The target was an Rrf2 family transcriptional regulator.

Target sequence: MLSKKTKYGLKALTFIARQEKGNKVQIATISESENISHKFLESILLTLRKAGFLGAKKGKGGGYYMLKEASEIKMTDVIRTLEGPIAMLPCVSLNYYEKCDDCPDEDACSVHKLMIQVRDNTLQVLRNNTLADLV

Starting minibinder sequence: NRTISPMERETLQWYEDMLQGAIGNPEGMRFFIEQVEAAAERARDHPLLHAAYVEIAERWRRRLAQ

In silico complex, binder last:
Amino acid sequence: MLSKKTKYGLKALTFIARQEKGNKVQIATISESENISHKFLESILLTLRKAGFLGAKKGKGGGYYMLKEASEIKMTDVIRTLEGPIAMLPCVSLNYYEKCDDCPDEDACSVHKLMIQVRDNTLQVLRNNTLADLV
Amino acid sequence: NRTISPMERETLQWYEDMLQGAIGNPEGMRFFIEQVEAAAERARDHPLLHAAYVEIAERWRRRLAQ
């Protein structure tokens, strides 16, 4: 399932996307509104800025703002940027592959095959939605 | 050896698309290159997928160095 980082990243991104165009959002405002620790939120917002979803302006009147329209931001892009494995097992991650210690022959493992279906269905849902669907 | 699945190819293409979108943004390019390198490391037991991630990372590191 989604990590706490990914959940909070989506909450933060949605909060910023809901603001009126041109408004820059201070990290403290997001932290208080979404009940996310300031330190954790700093890491999340930096990741989103580096990935090109957010811009940041320092100083008075500064803060975080959207660089892309919410309708142009696919949920797969946000989830993959924030989340490593989006799966129940390491061998079926969206972004990463890691051999499962308990499944020496993954092609024969019925649990692996089931979790591939879970991953693929999840990705399909995420591919068909944008951030605008959350706003 | 396991072949690269359609979903794994889609993930490879996703990284390529994100890197392409980061042209002109060296910090963004480095961010996604580092993600690809981490993905390569996690795919060490999947030789074809590992090699595919390494190729992307090396190609985009060369571009970043220019």

All structures and binding outcomes described here were predicted by a model, not measured.

The first mutant carried G21Q, in helix 1 of the binder, and its predicted binding was about the same as that of the starting design. G21 had made no consistent contact, and the glutamine only grazed the target's K68. The binder shifted, bringing its Q35 against the target's P85, with no evident net benefit. The starting sequence remained the working design.

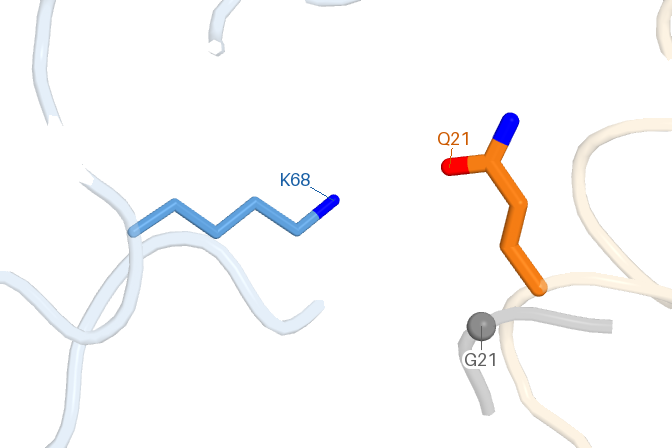
G21Q beside the target's K68, with the old side chain in gray, the new one in orange and the target residue in blue. In every panel, a dashed line is a polar contact in that particular model; the text follows the consensus of the predictions, so the two can differ.

After F32W, in helix 2, modelled binding rose relative to the working design. The phenylalanine had rested against the target's A51. Tryptophan kept that contact, reached the target's T81 and formed a hydrogen bond to the backbone of A51, while the binder's F31 lost its own contact with T81. The gain probably came from the larger ring and its NH, a donor that phenylalanine lacks. F32W was carried forward.

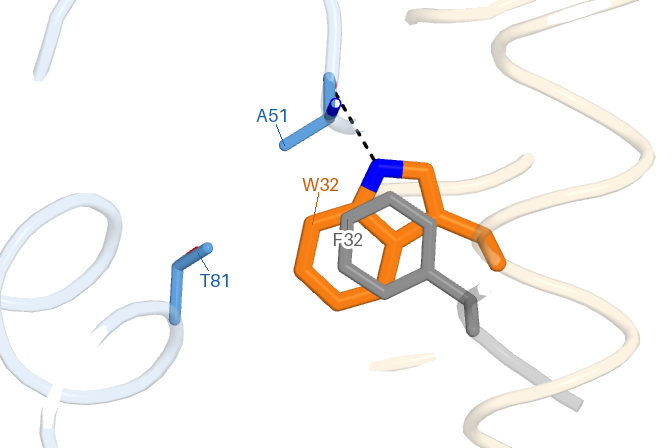
F32W with the target's A51 and T81.

The E10L mutant, altered in helix 1, was predicted to bind far less tightly than the working design. The glutamate had formed salt bridges with the target's R80 and R127, whereas leucine merely brushed R127, and the binder moved on the target. These arginines appeared to need a negatively charged partner, which a hydrocarbon side chain could not supply. E10 was retained.

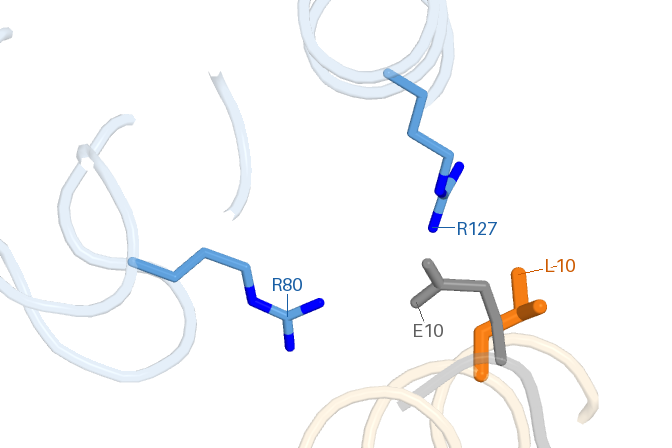
E10L with the target's R80 and R127.

Introduced into helix 2 of the working design, F31L greatly impaired predicted binding. The phenylalanine had lain against the target's K50 and A51. With leucine, the model could not place the binder reliably, so there were no new contacts to interpret. A branched side chain may have fitted poorly where a flat ring had sat, even though both are hydrophobic. The mutation was dropped.

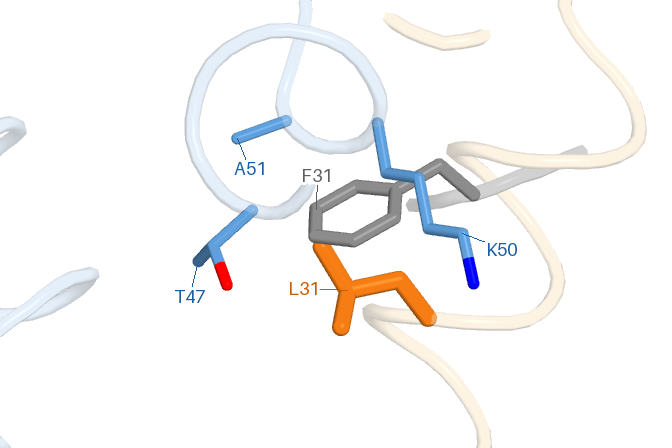
F31L with the target's T47, K50 and A51.

According to the model, binding fell after E27Q, in helix 2. The glutamate had made a salt bridge with the target's R49. Glutamine, similar in shape but neutral, made only glancing contact with the target's R49 and K50, and the binder shifted. The likely cost was giving up a charge pair with nothing substantial to replace it. The working design kept E27.

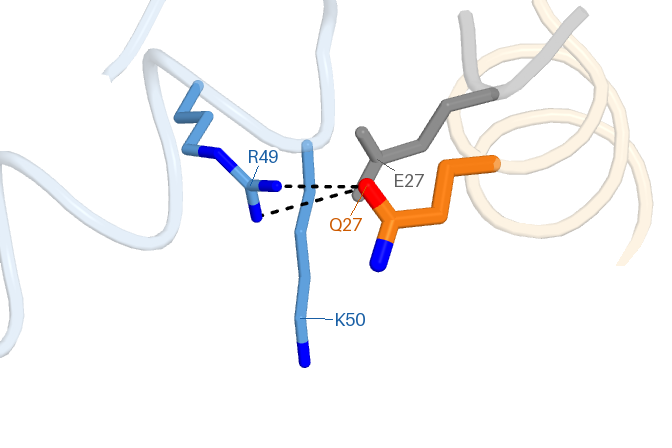
E27Q with the target's R49 and K50.

The G28S mutant, also in helix 2, was computed to bind more tightly than the working design. Glycine had scarcely reached the target's K50, but serine formed hydrogen bonds to the target backbone at K50 and G52. Backbone groups are often left without partners where a helix gives way to a loop, as the target's did here, and a short hydroxyl side chain seemed well placed to satisfy them. G28S joined F32W in the working design.

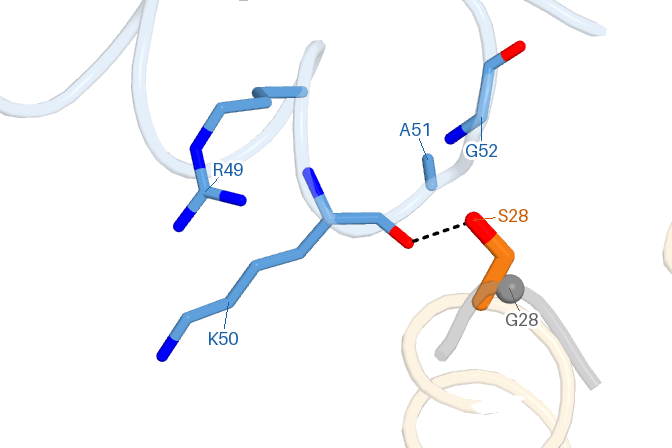
G28S with the target's R49, K50, A51 and G52.

Placed in this working design, F31S weakened predicted binding. Where the ring had covered the target's K50 and A51, serine touched only K50. New packing appeared elsewhere, between the binder's E10, M18 and E27 and the target's R127, F53 and K50 respectively, but apparently did not make up for the ring. The contacts did not explain why serine cost less than leucine had. F31 stayed.

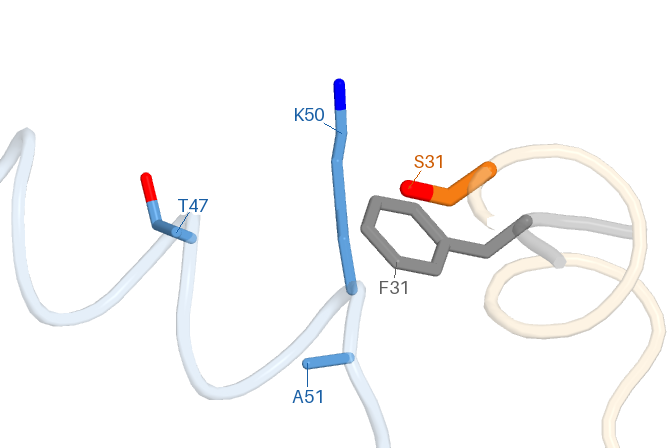
F31S with the target's T47, K50 and A51.

After E27L, modelled binding moved neither clearly up nor down. The salt bridge to the target's R49 disappeared, and leucine instead lay against the target's R49 and K50. Arginine and lysine have long hydrocarbon stems beneath their charged tips, so nonpolar packing plausibly repaid the lost charge pair in a way that glutamine had not. The working design was left unchanged.

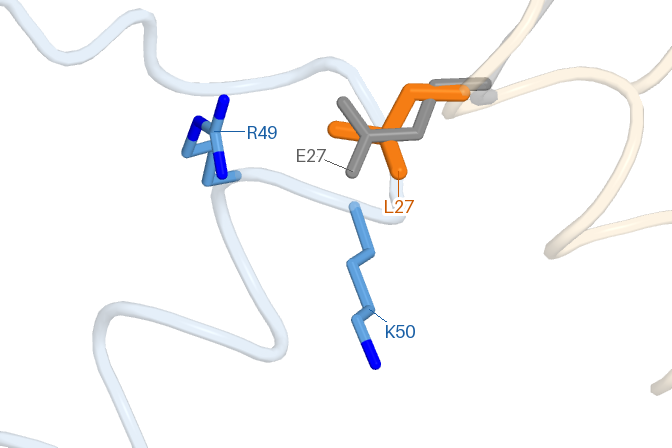
E27L with the target's R49 and K50.

The R2E mutant, altered in the binder's N-terminal loop, was predicted to bind about as tightly as the working design. Neither the arginine in that design nor the glutamate replacing it held a lasting contact with the target, which probably explained why even a reversal of charge mattered little. The binder's R42 lost contact with the target's P85 at no apparent cost. R2E was not adopted.

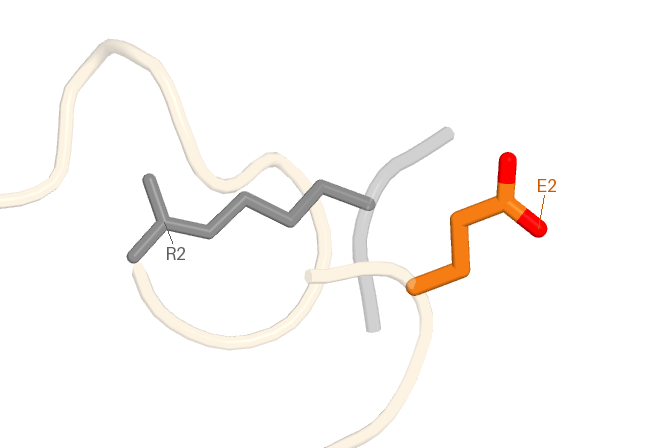
R2E, with no target residue near enough to be drawn.

Swapped into the working design, E10T reduced predicted binding. The salt bridges to the target's R80 and R127 gave way to a faint contact with R127. Threonine is polar, but it is short and uncharged, so the result suggested that polarity alone could not stand in for the carboxylate. The glutamate was kept.

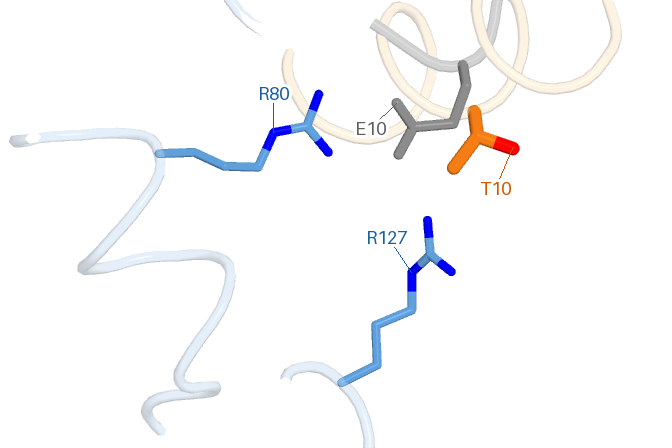
E10T with the target's R80 and R127.

In the model, binding declined after W14H, in helix 1. Tryptophan had formed a hydrogen bond to the target's D77 and leaned on its R80. Histidine preserved both interactions and also packed against D77, while the binder's M18 reached the target's F53. The contacts therefore did not account for the decline, although the broader tryptophan ring may have covered the arginine more effectively. W14 remained.

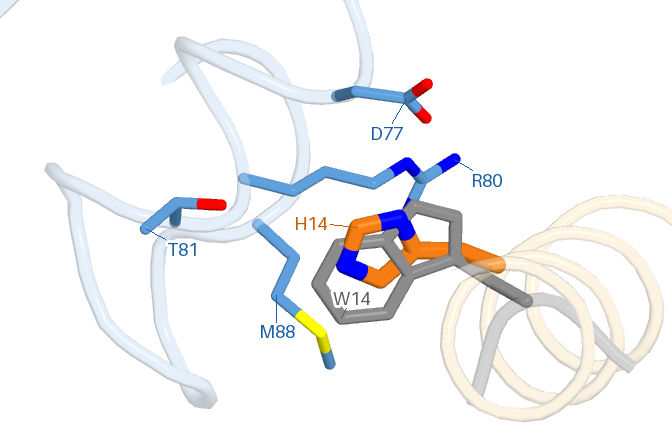
W14H with the target's D77, R80, T81 and M88.

The S28N mutant was predicted to bind less tightly than the working design. Serine had formed hydrogen bonds to the target backbone at K50 and G52, whereas asparagine bonded to it at R49 and K50. The binder's R42 also parted from the target's P85. Since both glycine and asparagine ranked below serine, the advantage may have lain in a small side chain able to bond to G52. S28 was retained.

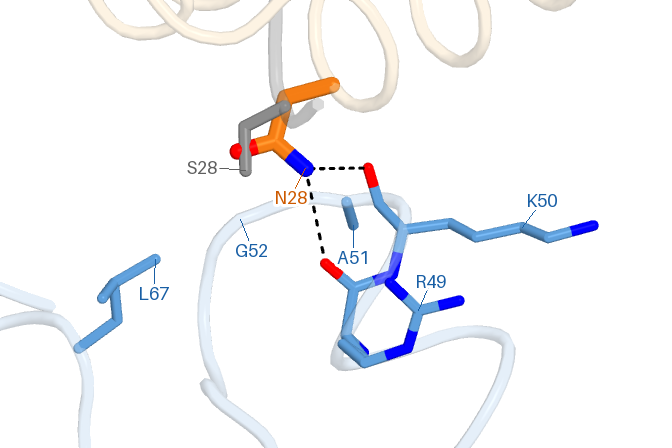
S28N with the target's R49, K50, A51, G52 and L67.

Introduced into the working design, E10A impaired computed binding. Alanine gave up the salt bridges to the target's R80 and R127 and made no stable contact in their place. Leucine, threonine and alanine differ in size and shape but all lack a charge, which pointed to the lost charge as the common cause. Leucine's larger penalty may have reflected nonpolar bulk beside charged groups. E10 again stayed.

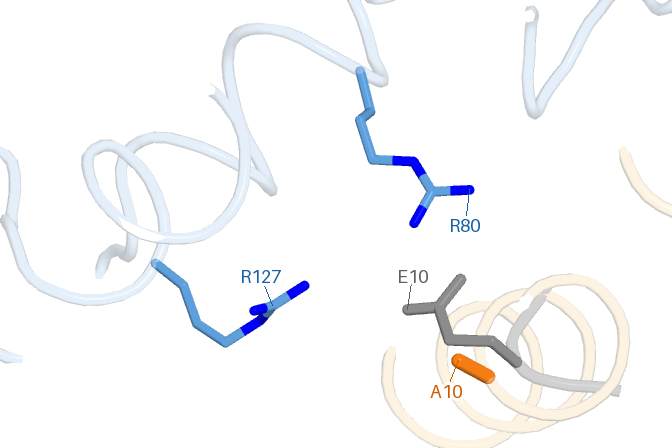
E10A with the target's R80 and R127.

After R42Y, in helix 2, modelled binding moved upward from that of the working design. Arginine had rested on the target's P85, while tyrosine settled against Y96 and E98 in a target loop. Elsewhere, the binder's Y15 gained packing and a hydrogen bond with the target's N95, and the binder's F31 regained contact with the target's T81. The aromatic ring seemed to seat the binder better against the loop, so part of the benefit may have been indirect. R42Y was carried forward.

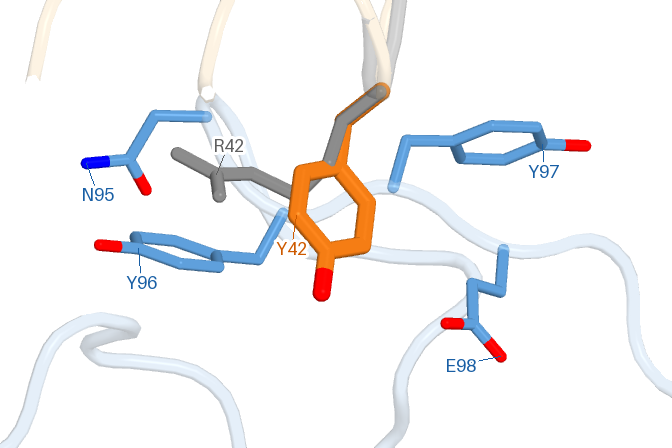
R42Y with the target's N95, Y96, Y97 and E98, the previous binder being overlaid on the new pose.

The E8A mutant, altered in helix 1, was computed to bind less tightly than the working design. Glutamate had only skimmed the target's L94, and alanine made no persistent contact. So small a direct change explained little, but the binder's Y15 also stopped packing against the target's N95, suggesting that E8 helped to position helix 1 along this loop. The mutation was set aside.

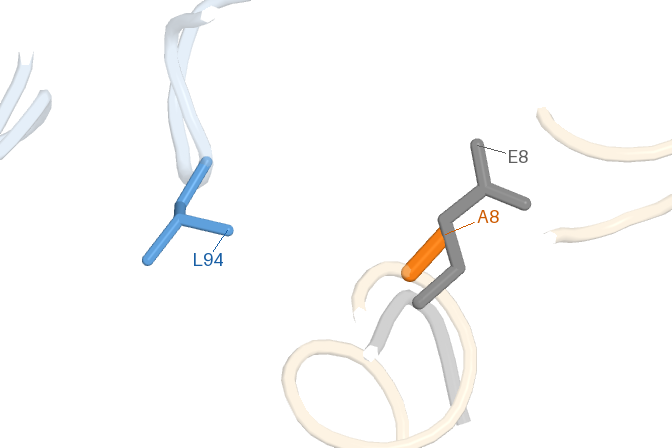
E8A with the target's L94.

Swapped into helix 2 of the working design, A39H sharply lowered predicted binding. Alanine had been just within reach of the target's N95, and histidine found no steady partner. The binder's M7 and T11 came away from the target's L94, and its Y15 lost the hydrogen bond to N95. New contacts from the binder's M7 and F31 to the target's R119 and T47, respectively, did not compensate. The larger side chain probably could not fit without disturbing the binder's hold on the loop. A39 was kept.

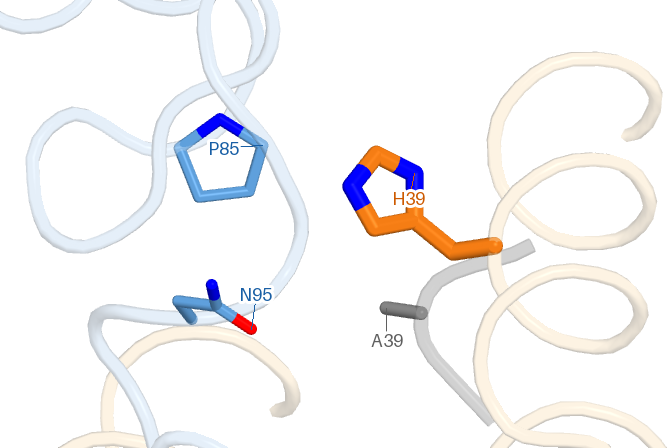
A39H with the target's P85 and N95.

The best design overall combined F32W, G28S and R42Y. It ranked far above the starting design in predicted binding, and its interface was modelled with confidence.

Final sequence: NRTISPMERETLQWYEDMLQGAIGNPESMRFWIEQVEAAAEYARDHPLLHAAYVEIAERWRRRLAQ

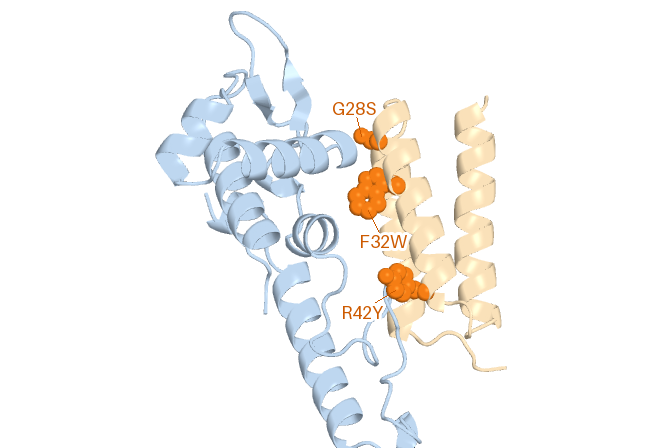
The whole final complex, with the target in pale blue, the binder in pale orange and the side chains changed by G28S, F32W and R42Y as orange spheres.

Taken together, the predictions favored a binder that engaged three patches of this target. Facing the target's D77 and R80, they favored glutamate at binder position 10 to pair with the arginine and tryptophan at 14 to combine a hydrogen bond with broad packing. The binder's T11 and M18 also contacted this patch but were not varied. Along the target's R49 to G52 and the nearby T81, they favored serine at binder position 28 and tryptophan at 32, both bonding to the target backbone, with phenylalanine at 31. Position 27 accepted either a charge-pairing glutamate or a packing leucine. At the target's L94 to E98 loop, they favored tyrosine at binder position 42, a small alanine at 39 and glutamate at 8, with the binder's M7, T11 and Y15 lying against the loop.

The changes to avoid, by the same predictions, were removing the charge at binder position 10, replacing the rings at 14 or 31 with smaller side chains, placing an amide at 27 or 28, trimming position 8 to alanine, and adding the bulk of histidine at 39.